The starting design was a 126-residue nanobody modelled against a methyltransferase type 12 domain-containing protein from Treponema.

Target sequence: MPNSFRMGIMDTAYFDSKAETWDARSARALRAEKIYNGIIAELYMNPGDHVLDFGCGTGLLGFQFIDAAGTVTFADTSSGMLEQVRKKAASLQGGKVKILDLTKHDVAETYNIIVSLLALHHIEDVEGTVYNLASHVGENGYICFSDLDLEDGSFHYPEVAPHNGIDRTVITDALRKGGMDIICNKTVYTEEKIIDGTVKTYPIFLIIGKRVG

Starting nanobody: EVQLVESGGGLVQPGGSLRLSCAASGFIFKYQGMSWVRQAPGKGLEWIGRIGHWGIIDYNPSLKSLVTISRDNSKNTLYLQMNSLRAEDTATYYCARGLRSDYESGTESISGSTYWGQGTTVTVSS

In silico complex, binder last:
Amino acid sequence: MPNSFRMGIMDTAYFDSKAETWDARSARALRAEKIYNGIIAELYMNPGDHVLDFGCGTGLLGFQFIDAAGTVTFADTSSGMLEQVRKKAASLQGGKVKILDLTKHDVAETYNIIVSLLALHHIEDVEGTVYNLASHVGENGYICFSDLDLEDGSFHYPEVAPHNGIDRTVITDALRKGGMDIICNKTVYTEEKIIDGTVKTYPIFLIIGKRVG
Amino acid sequence: EVQLVESGGGLVQPGGSLRLSCAASGFIFKYQGMSWVRQAPGKGLEWIGRIGHWGIIDYNPSLKSLVTISRDNSKNTLYLQMNSLRAEDTATYYCARGLRSDYESGTESISGSTYWGQGTTVTVSS
Repeated sequence: MPNSFRMGIMDTAYFDSKAETWDARSARALRAEKIYNGIIAELYMNPGDHVLDFGCGTGLLGFQFIDAAGTVTFADTSSGMLEQVRKKAASLQGGKVKILDLTKHDVAETYNIIVSLLALHHIEDVEGTVYNLASHVGENGYICFSDLDLEDGSFHYPEVAPHNGIDRTVITDALRKGGMDIICNKTVYTEEKIIDGTVKTYPIFLIIGKRVG
Repeated sequence: EVQLVESGGGLVQPGGSLRLSCAASGFIFKYQGMSWVRQAPGKGLEWIGRIGHWGIIDYNPSLKSLVTISRDNSKNTLYLQMNSLRAEDTATYYCARGLRSDYESGTESISGSTYWGQGTTVTVSS
């Protein structure tokens, strides 16, 4: 099975079906805001910086960088999600927003900052993806992953993701192999869900790597 | 250290075919996008195409019908198949890691982190 299509047509269809209502769930927007604040507390931006939002969904994280960045590239496999990004970008000046359809093109540019929120646990080869993305971080640049800690599979129930959360060491090891220094590794948010009358909690980490030199 | 070694070049008749190889070491090959570039005598660099870590291939539109890029991750090897060769395809062919591509503008650029092989020469001559 080709690695480039691990997210599968069912995963794409699922996210396409959710795209129109994704942002209406205010908890997702608040979560993205808290994670953005965690990221900017740990890094320095320059006005011309290029930002990649990898696995962007409707762009809840990436759009928060718009005012400070030169360009933000929104990358996803879901055409429905990318259409929502285009709708949101329609009121912005041309040239600030780029769309990268990962079903048509791999990541091929260099970025000053790469961010990814809740995308990696949907990707079969987490190590390979992290290592590859690290190679696209420019000198003195940053890469920021925020995703689920390991969980019992209930986060997406009844849907099945490729991973029930992520062992953080998979990410930190891949970043180090990619020449990145780990400058942040913490829990940044805790998601709560009521499942069969029981409150279950799902910690969400923030790991930041920096390319020095 | 990153090493890229091209092979398979040589003299070929017009209309012929040739398969070039690039042996890679010093990095995790299967996780990196790889490119082919060529330089004809007295000319600048011409991008041929790129195969990404996920297997998506992008070609220079002017060469797309003439070339096929593939990779074998178990052998850490990148391939370039060339068919229907013409005298204008005479060039030194390089494989590269880290070549930047802007698909919207169709431009390719070199960065300080770009790694190149030594090249293999293809001569198309009767």

Residues are numbered sequentially along each chain, not by an antibody scheme. All structures and binding outcomes were computed, and none was measured.

In CDR1, binder Ile28, Tyr31 and Gln32 lay against the target helix bearing Tyr131, Asn132 and Ser135. CDR2 covered the target loop around His105 and Asp106. CDR3 followed that loop through Ala108 to Thr110, and binder Asp102 formed a salt bridge with target Lys98. Each variant was made from, and compared with, the best design so far, called the reference.

The first substitution, Q32N, shortened a CDR1 glutamine that packed against target Tyr131 and hydrogen-bonded to Ser135. Predicted affinity for the target decreased sharply relative to the starting design. The variant could not be placed reliably, but asparagine may have been too short to keep the hydrogen bond and too polar to compensate through packing.

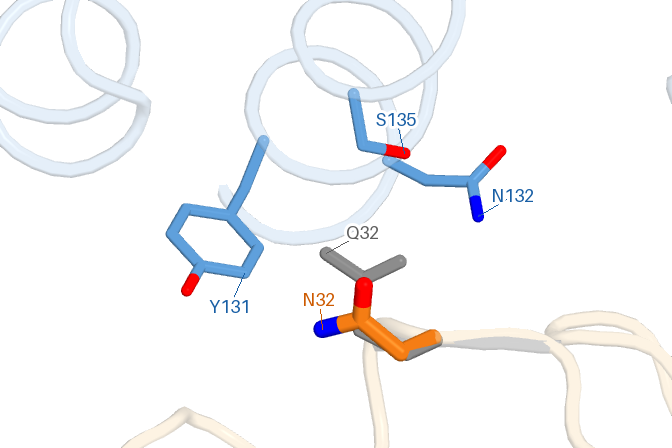
Q32N is laid onto the reference pose near target Tyr131, Asn132 and Ser135, with the old side chain gray, the new one orange and target residues blue. In every panel, a dashed line is a polar contact in that particular model; the text counts only contacts that most of the models share.

G52A added a methyl group to a CDR2 glycine that only grazed target Asp106. The change lowered the binder's predicted affinity. No dependable pose emerged, although the loop plausibly had little room for a side chain here or needed a backbone conformation that glycine adopts most easily.

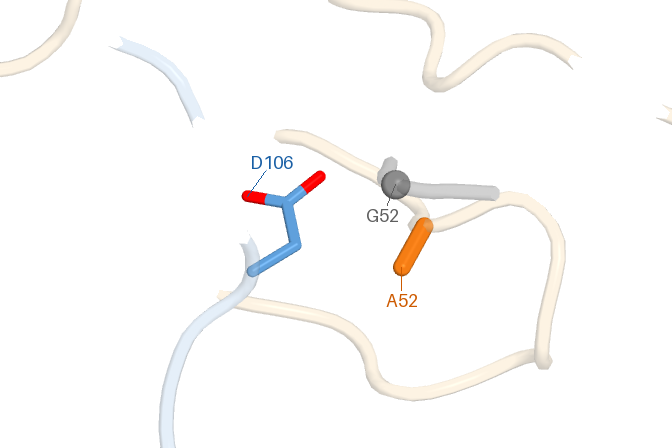
G52A is shown beside target Asp106.

Y103N replaced a CDR3 tyrosine that rested on target His105 and Ala108. The variant was predicted to associate with the target far less readily than the reference. Its contacts were uncertain, but a small amide would probably leave bare much of the loop surface that the aromatic ring had covered.

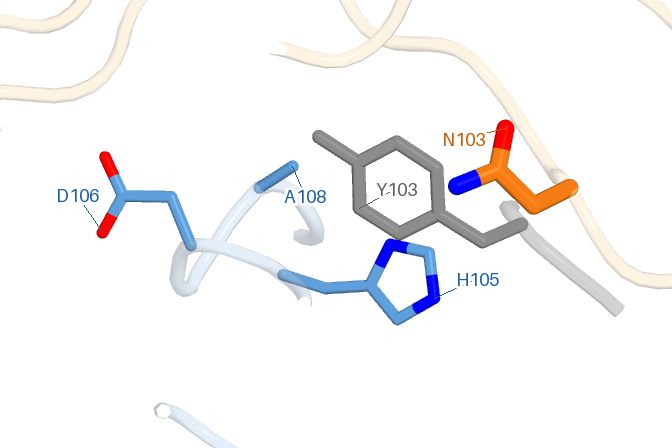
Y103N is shown with target His105, Asp106 and Ala108.

W54N/Y103Q changed the same tyrosine together with CDR2 Trp54, which packed against target Phe54 and Leu102 and hydrogen-bonded through its backbone to Asp106. Of the two designs, the reference was by far the better predicted binder. The variant had no well-defined pose. Losing the ring at binder position 103 may again have been costly, though the two substitutions could not be judged separately.

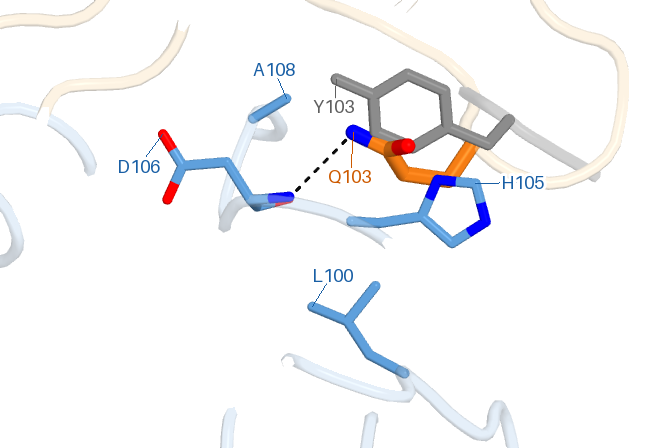
Y103Q is shown with target Leu100, His105, Asp106 and Ala108.

G55H/I56W enlarged adjacent CDR2 residues. Gly55 had brushed target Asp106, while Ile56 lay along the target loop from Thr103 to Asp106. With the pair introduced, predicted affinity fell, and the starting design remained the reference. The modelled complex was too uncertain to interpret, although crowding by either larger side chain was a possible cause.

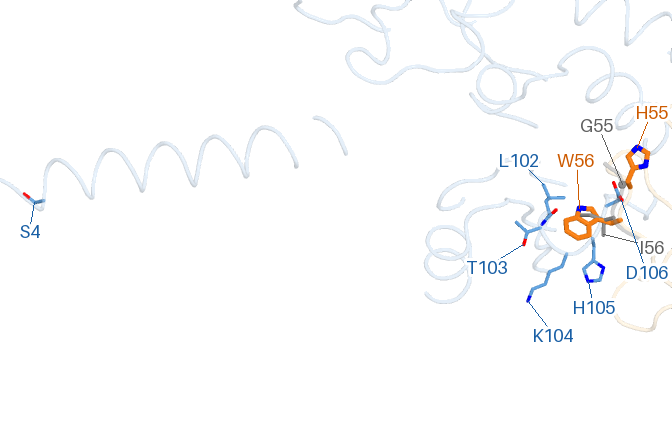
G55H/I56W is shown with target Ser4 and the loop from Leu102 to Asp106.

R100N put a short, neutral amide in place of a CDR3 arginine that leaned on target Thr110. Following this substitution, computed affinity increased greatly, and the variant became the reference. Asn100 packed against target Glu109 and hydrogen-bonded to the backbone of Thr110. A compact side chain able to pair with the main chain apparently suited this loop better than a long, flexible cation, despite the nearby glutamate.

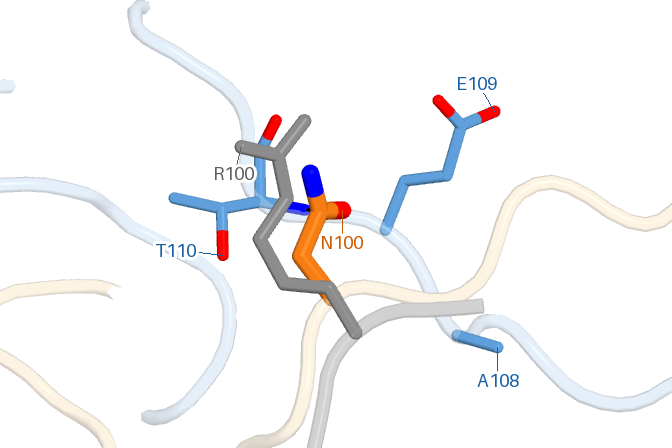
R100N is shown with target Ala108, Glu109 and Thr110.

Y31F removed the hydroxyl from a CDR1 tyrosine. In the reference, this residue hydrogen-bonded to target Asp125, packed against Asp125, Gly128 and Tyr131, and bonded through its backbone to Asn132. The change greatly reduced predicted affinity and left no trustworthy pose. Because phenylalanine retains the ring, the loss pointed to the hydroxyl, perhaps through its bond to target Asp125 in this design.

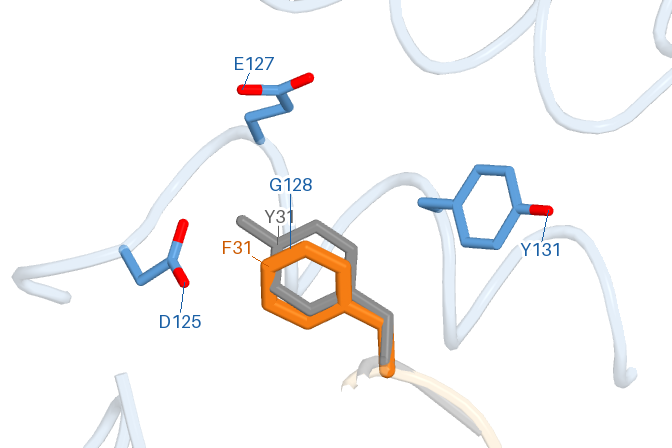
Y31F is laid onto the reference pose near target Asp125, Glu127, Gly128 and Tyr131.

H53Y exchanged a CDR2 histidine that touched target Asn132 and made a backbone hydrogen bond to Asp106. The variant was expected to bind more readily than the reference and was carried forward. Tyr53 packed against target Gly128, Thr129 and Asn132 and hydrogen-bonded to Asp125 and the Thr129 backbone. Nearby, binder Ile56 gained contacts with target Thr103 and Asp106, while binder Tyr31 stopped packing against Asp125. The longer aromatic side chain probably helped by lying against the helix while reaching polar partners at its start.

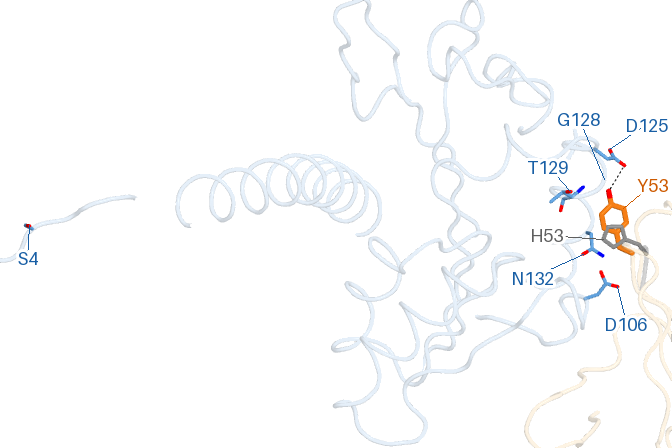
H53Y is shown with target Asp106, Asp125, Gly128, Thr129 and Asn132.

W54S removed the large indole of binder Trp54, which at this stage packed against target Phe54 and Asp106 and bonded through its backbone to the latter. Neither design was clearly the better predicted binder, so the reference was kept. Ser54 retained the backbone bond and added a side-chain hydrogen bond to target Asp106. Binder Ile56 and Tyr103 lost their bonds to that aspartate, and Tyr103 also left target Leu100. The new polar contact may have roughly offset these losses.

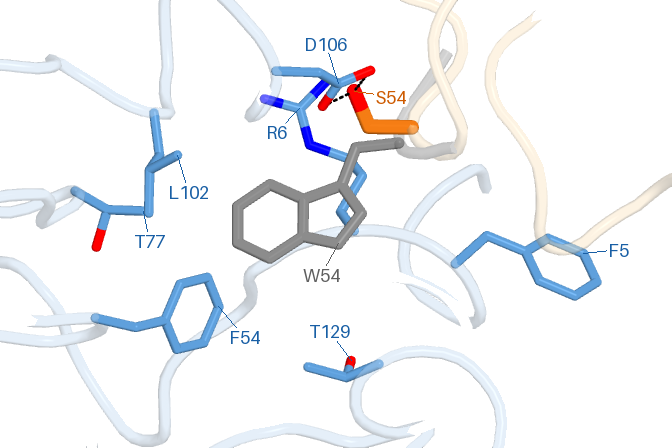
W54S is shown with target Phe5, Phe54, Leu102, Asp106 and Thr129.

S101F/S113R altered two CDR3 serines. Ser101 was hydrogen-bonded to target Ala108, backbone to backbone, whereas Ser113 had no consistent partner on the target. With both introduced, predicted affinity rose, and the variant became the reference. Phe101 kept the backbone bond, and Arg113 packed against target Arg211 despite their like charges. Binder Asn100 gained a further hydrogen bond to target Thr110, while binder Arg50 lost its bond to the Val107 backbone. Arginines can stack, and phenylalanine may have influenced the loop's shape, but neither substitution could be credited alone.

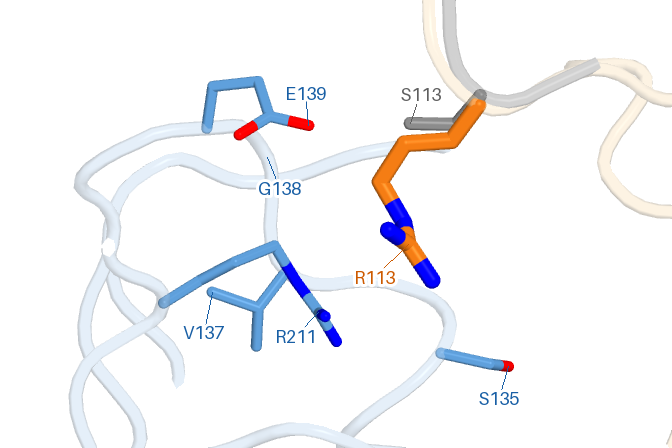
S113R is shown with target Ser135, Val137, Gly138, Glu139 and Arg211.

Y53R placed a positive charge where binder Tyr53 had covered target Gly128, Thr129 and Asn132 and bonded to Asp125 and the Thr129 backbone. Modelled affinity decreased relative to the reference. Arg53 formed a salt bridge with target Asp125 and hydrogen bonds to Thr129 and Asp106, but binder Trp54 and Ile56 lost their backbone bonds to Asp106, and Trp54 its packing there. The salt bridge apparently did not repay the loss of the ring and the disturbance to its neighbors.

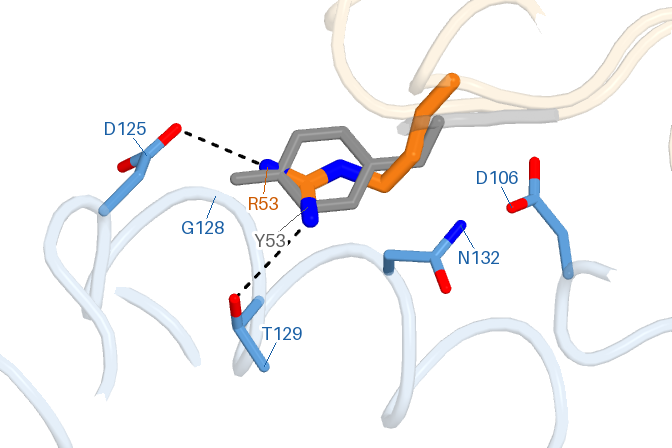
Y53R is shown with target Asp106, Asp125, Gly128, Thr129 and Asn132.

Y31H/I56V made two binder side chains smaller. Tyr31 had lain on target Glu127, Gly128 and Tyr131, and Ile56 on Thr103, Lys104 and His105, with backbone bonds to Asn132 and Asp106, respectively. Together the changes cut predicted affinity steeply. His31 kept its backbone bond but missed target Glu127, Val56 packed from Lys104 to Asp106, and binder Ile28 lost a backbone bond to target Tyr131. Reduced coverage at either site could have contributed, although Y31F had already suggested that position 31 was sensitive.

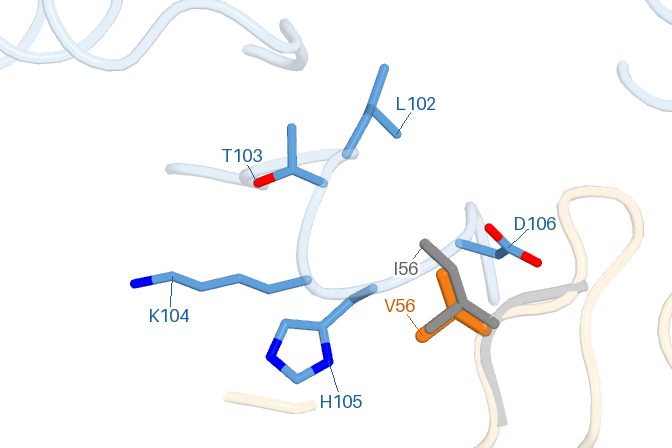
I56V is shown along the target loop from Leu102 to Asp106.

R97Y/F101N replaced CDR3 Arg97, which scarcely reached target Ser135, and Phe101, whose backbone paired with target Ala108. The variant was predicted to bind less readily than the reference. Tyr97 found no lasting target contact, and Asn101 preserved the backbone pairing. Binder Arg50 regained its bond to target Val107, but binder Asn100, Tyr103 and Glu104 lost contacts with target Thr110, Asp106 and Lys98, respectively. This suggested an indirect effect of one or both substitutions on the shape of CDR3.

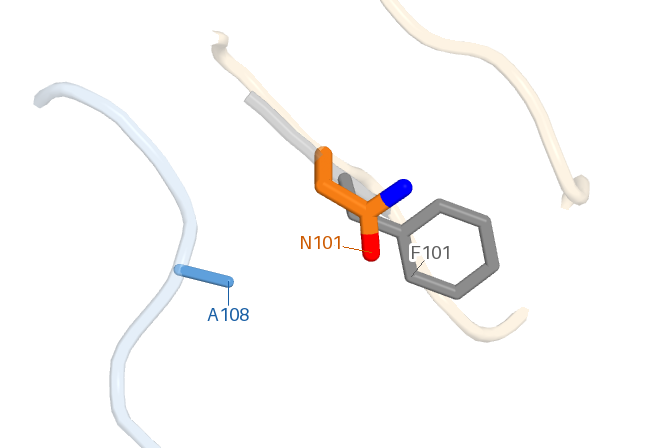
F101N is shown beside target Ala108.

Y53S kept a hydroxyl at binder position 53 but removed the ring that lay across target Gly128, Thr129 and Asn132 and carried that hydroxyl to Asp125. Of the two, the reference was the better predicted binder. Ser53 made only a backbone hydrogen bond to target Asp106, and binder Tyr31 took up contact with Asp125 while leaving Glu127. Serine was probably too short to engage the helix as tyrosine had.

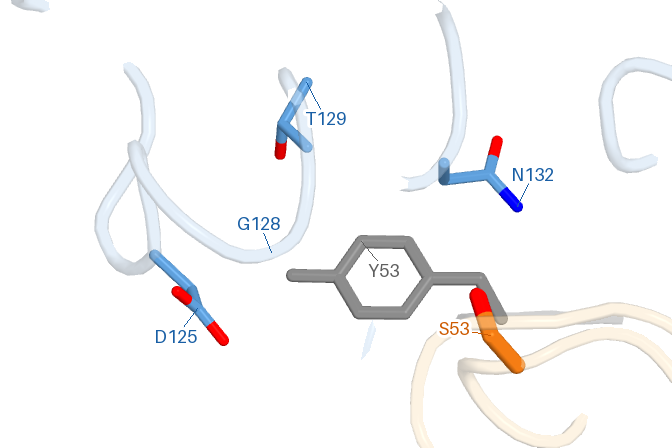
Y53S is shown with target Asp125, Gly128, Thr129 and Asn132.

W54L put a branched aliphatic side chain in place of binder Trp54, which now touched target Asp106 and Thr129 and bonded through its backbone to Asp106. With leucine introduced, computed affinity fell. Leu54 packed against target Ser4 and Phe5 instead, and binder Tyr53 lost its bonds to Asp125 and the Thr129 backbone. Target Asp106 gained a salt bridge with binder Arg50 but also lay near the like-charged binder Asp58. Unlike tryptophan or serine, leucine did not engage Asp106 and may have drawn CDR2 out of position.

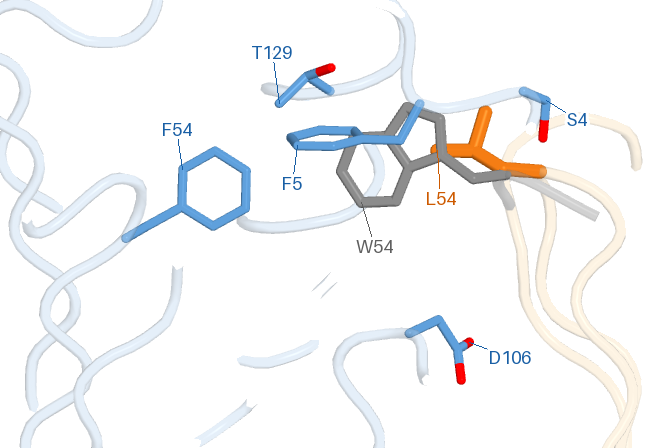
W54L is shown with target Ser4, Phe5, Phe54, Asp106 and Thr129.

Q32L gave a nonpolar side chain to the CDR1 position where glutamine hydrogen-bonded to target Ser135. Predicted affinity increased following the substitution, and the variant became the reference. Leu32 packed against target Tyr131 and Ser135, and binder Gly52 gained a backbone bond to target Asp106. Leucine and asparagine have similar shapes, so their opposite outcomes suggested that hydrophobic packing on this helix could more than replace the hydrogen bond, whereas a short amide could not.

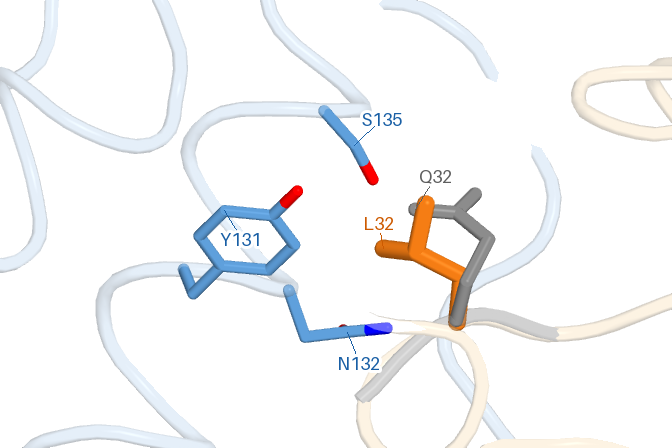
Q32L is shown with target Tyr131, Asn132 and Ser135.

R50Q shortened and neutralized a CDR2 arginine that rested against target Ala108. The change weakened predicted binding. Gln50 made only glancing contact with that alanine, and hydrogen bonds were lost from binder Gly52 to target Asp106 and from binder Asn100 to target Thr110. The long arginine may have helped to seat both CDR2 and CDR3 on the target loop.

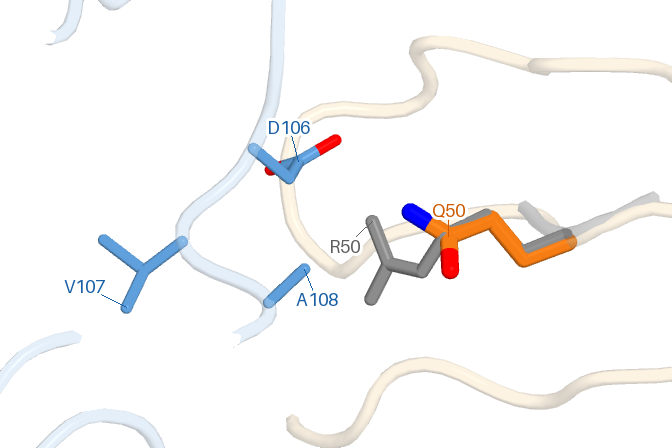
R50Q is shown with target Asp106, Val107 and Ala108.

G52N added an amide side chain to binder Gly52, whose backbone was now bonded to target Asp106. The variant was expected to associate less readily than the reference. Asn52 packed against and hydrogen-bonded to that aspartate, which also gained a bond from binder Tyr103. However, binder Arg50 left target Ala108, and binder Ile56 left Lys104 and His105. Taken with G52A, this suggested that a side chain here displaced its neighbors, even when it made favorable contacts of its own.

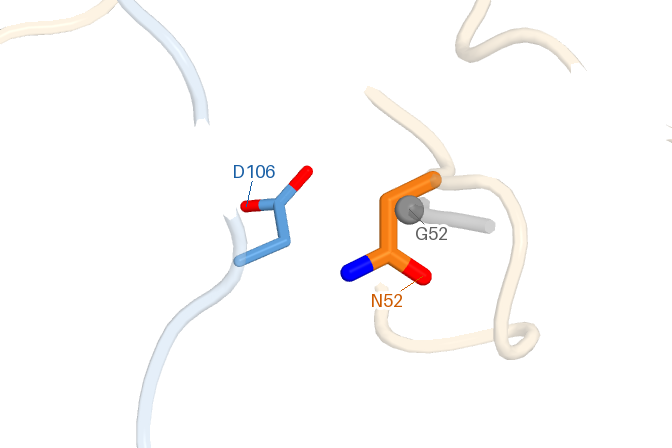
G52N is shown beside target Asp106.

The best design overall carried Q32L/H53Y/R100N/S101F/S113R. It had a confidently modelled interface and was predicted to bind far better than the starting nanobody.

Final sequence: EVQLVESGGGLVQPGGSLRLSCAASGFIFKYLGMSWVRQAPGKGLEWIGRIGYWGIIDYNPSLKSLVTISRDNSKNTLYLQMNSLRAEDTATYYCARGLNFDYESGTESISGRTYWGQGTTVTVSS

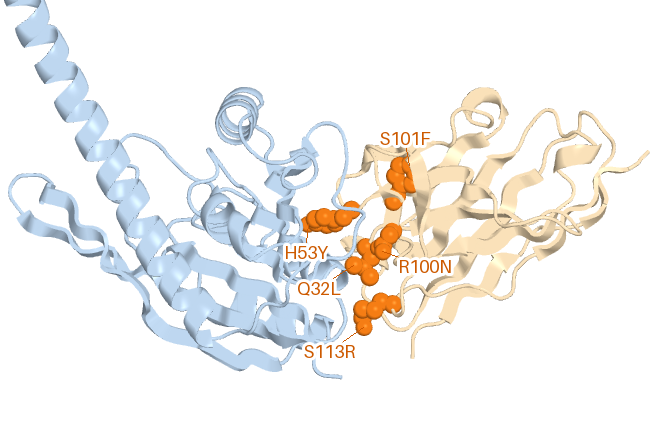
The whole final complex is shown with the target pale blue, the binder pale orange and the side chains that differ from the start as orange spheres.

Taken together, the predictions favored a binder that held both the target helix from Glu127 to Ser135 and the target loop from Lys104 to Thr110. On the helix, they favored tyrosines at binder positions 31 and 53, each offering a ring and a hydroxyl, and a nonpolar leucine at 32. Along the loop, they favored a compact hydrogen-bonding asparagine at binder position 100, an aromatic tyrosine at 103, a long arginine at 50 and glycine at 52. Position 54 accepted tryptophan or serine, both of which engaged target Asp106. Binder Phe101 and Arg113 were supported only as a pair, and Ile56 was never varied alone.

The predictions disfavored short amides at binder positions 32 and 103, phenylalanine at 31, added bulk at 52, arginine or serine at 53, leucine at 54 and glutamine at 50. More generally, they argued against adding a salt bridge or hydrogen bond at the cost of the neighboring residues' hold on the target loop around Asp106.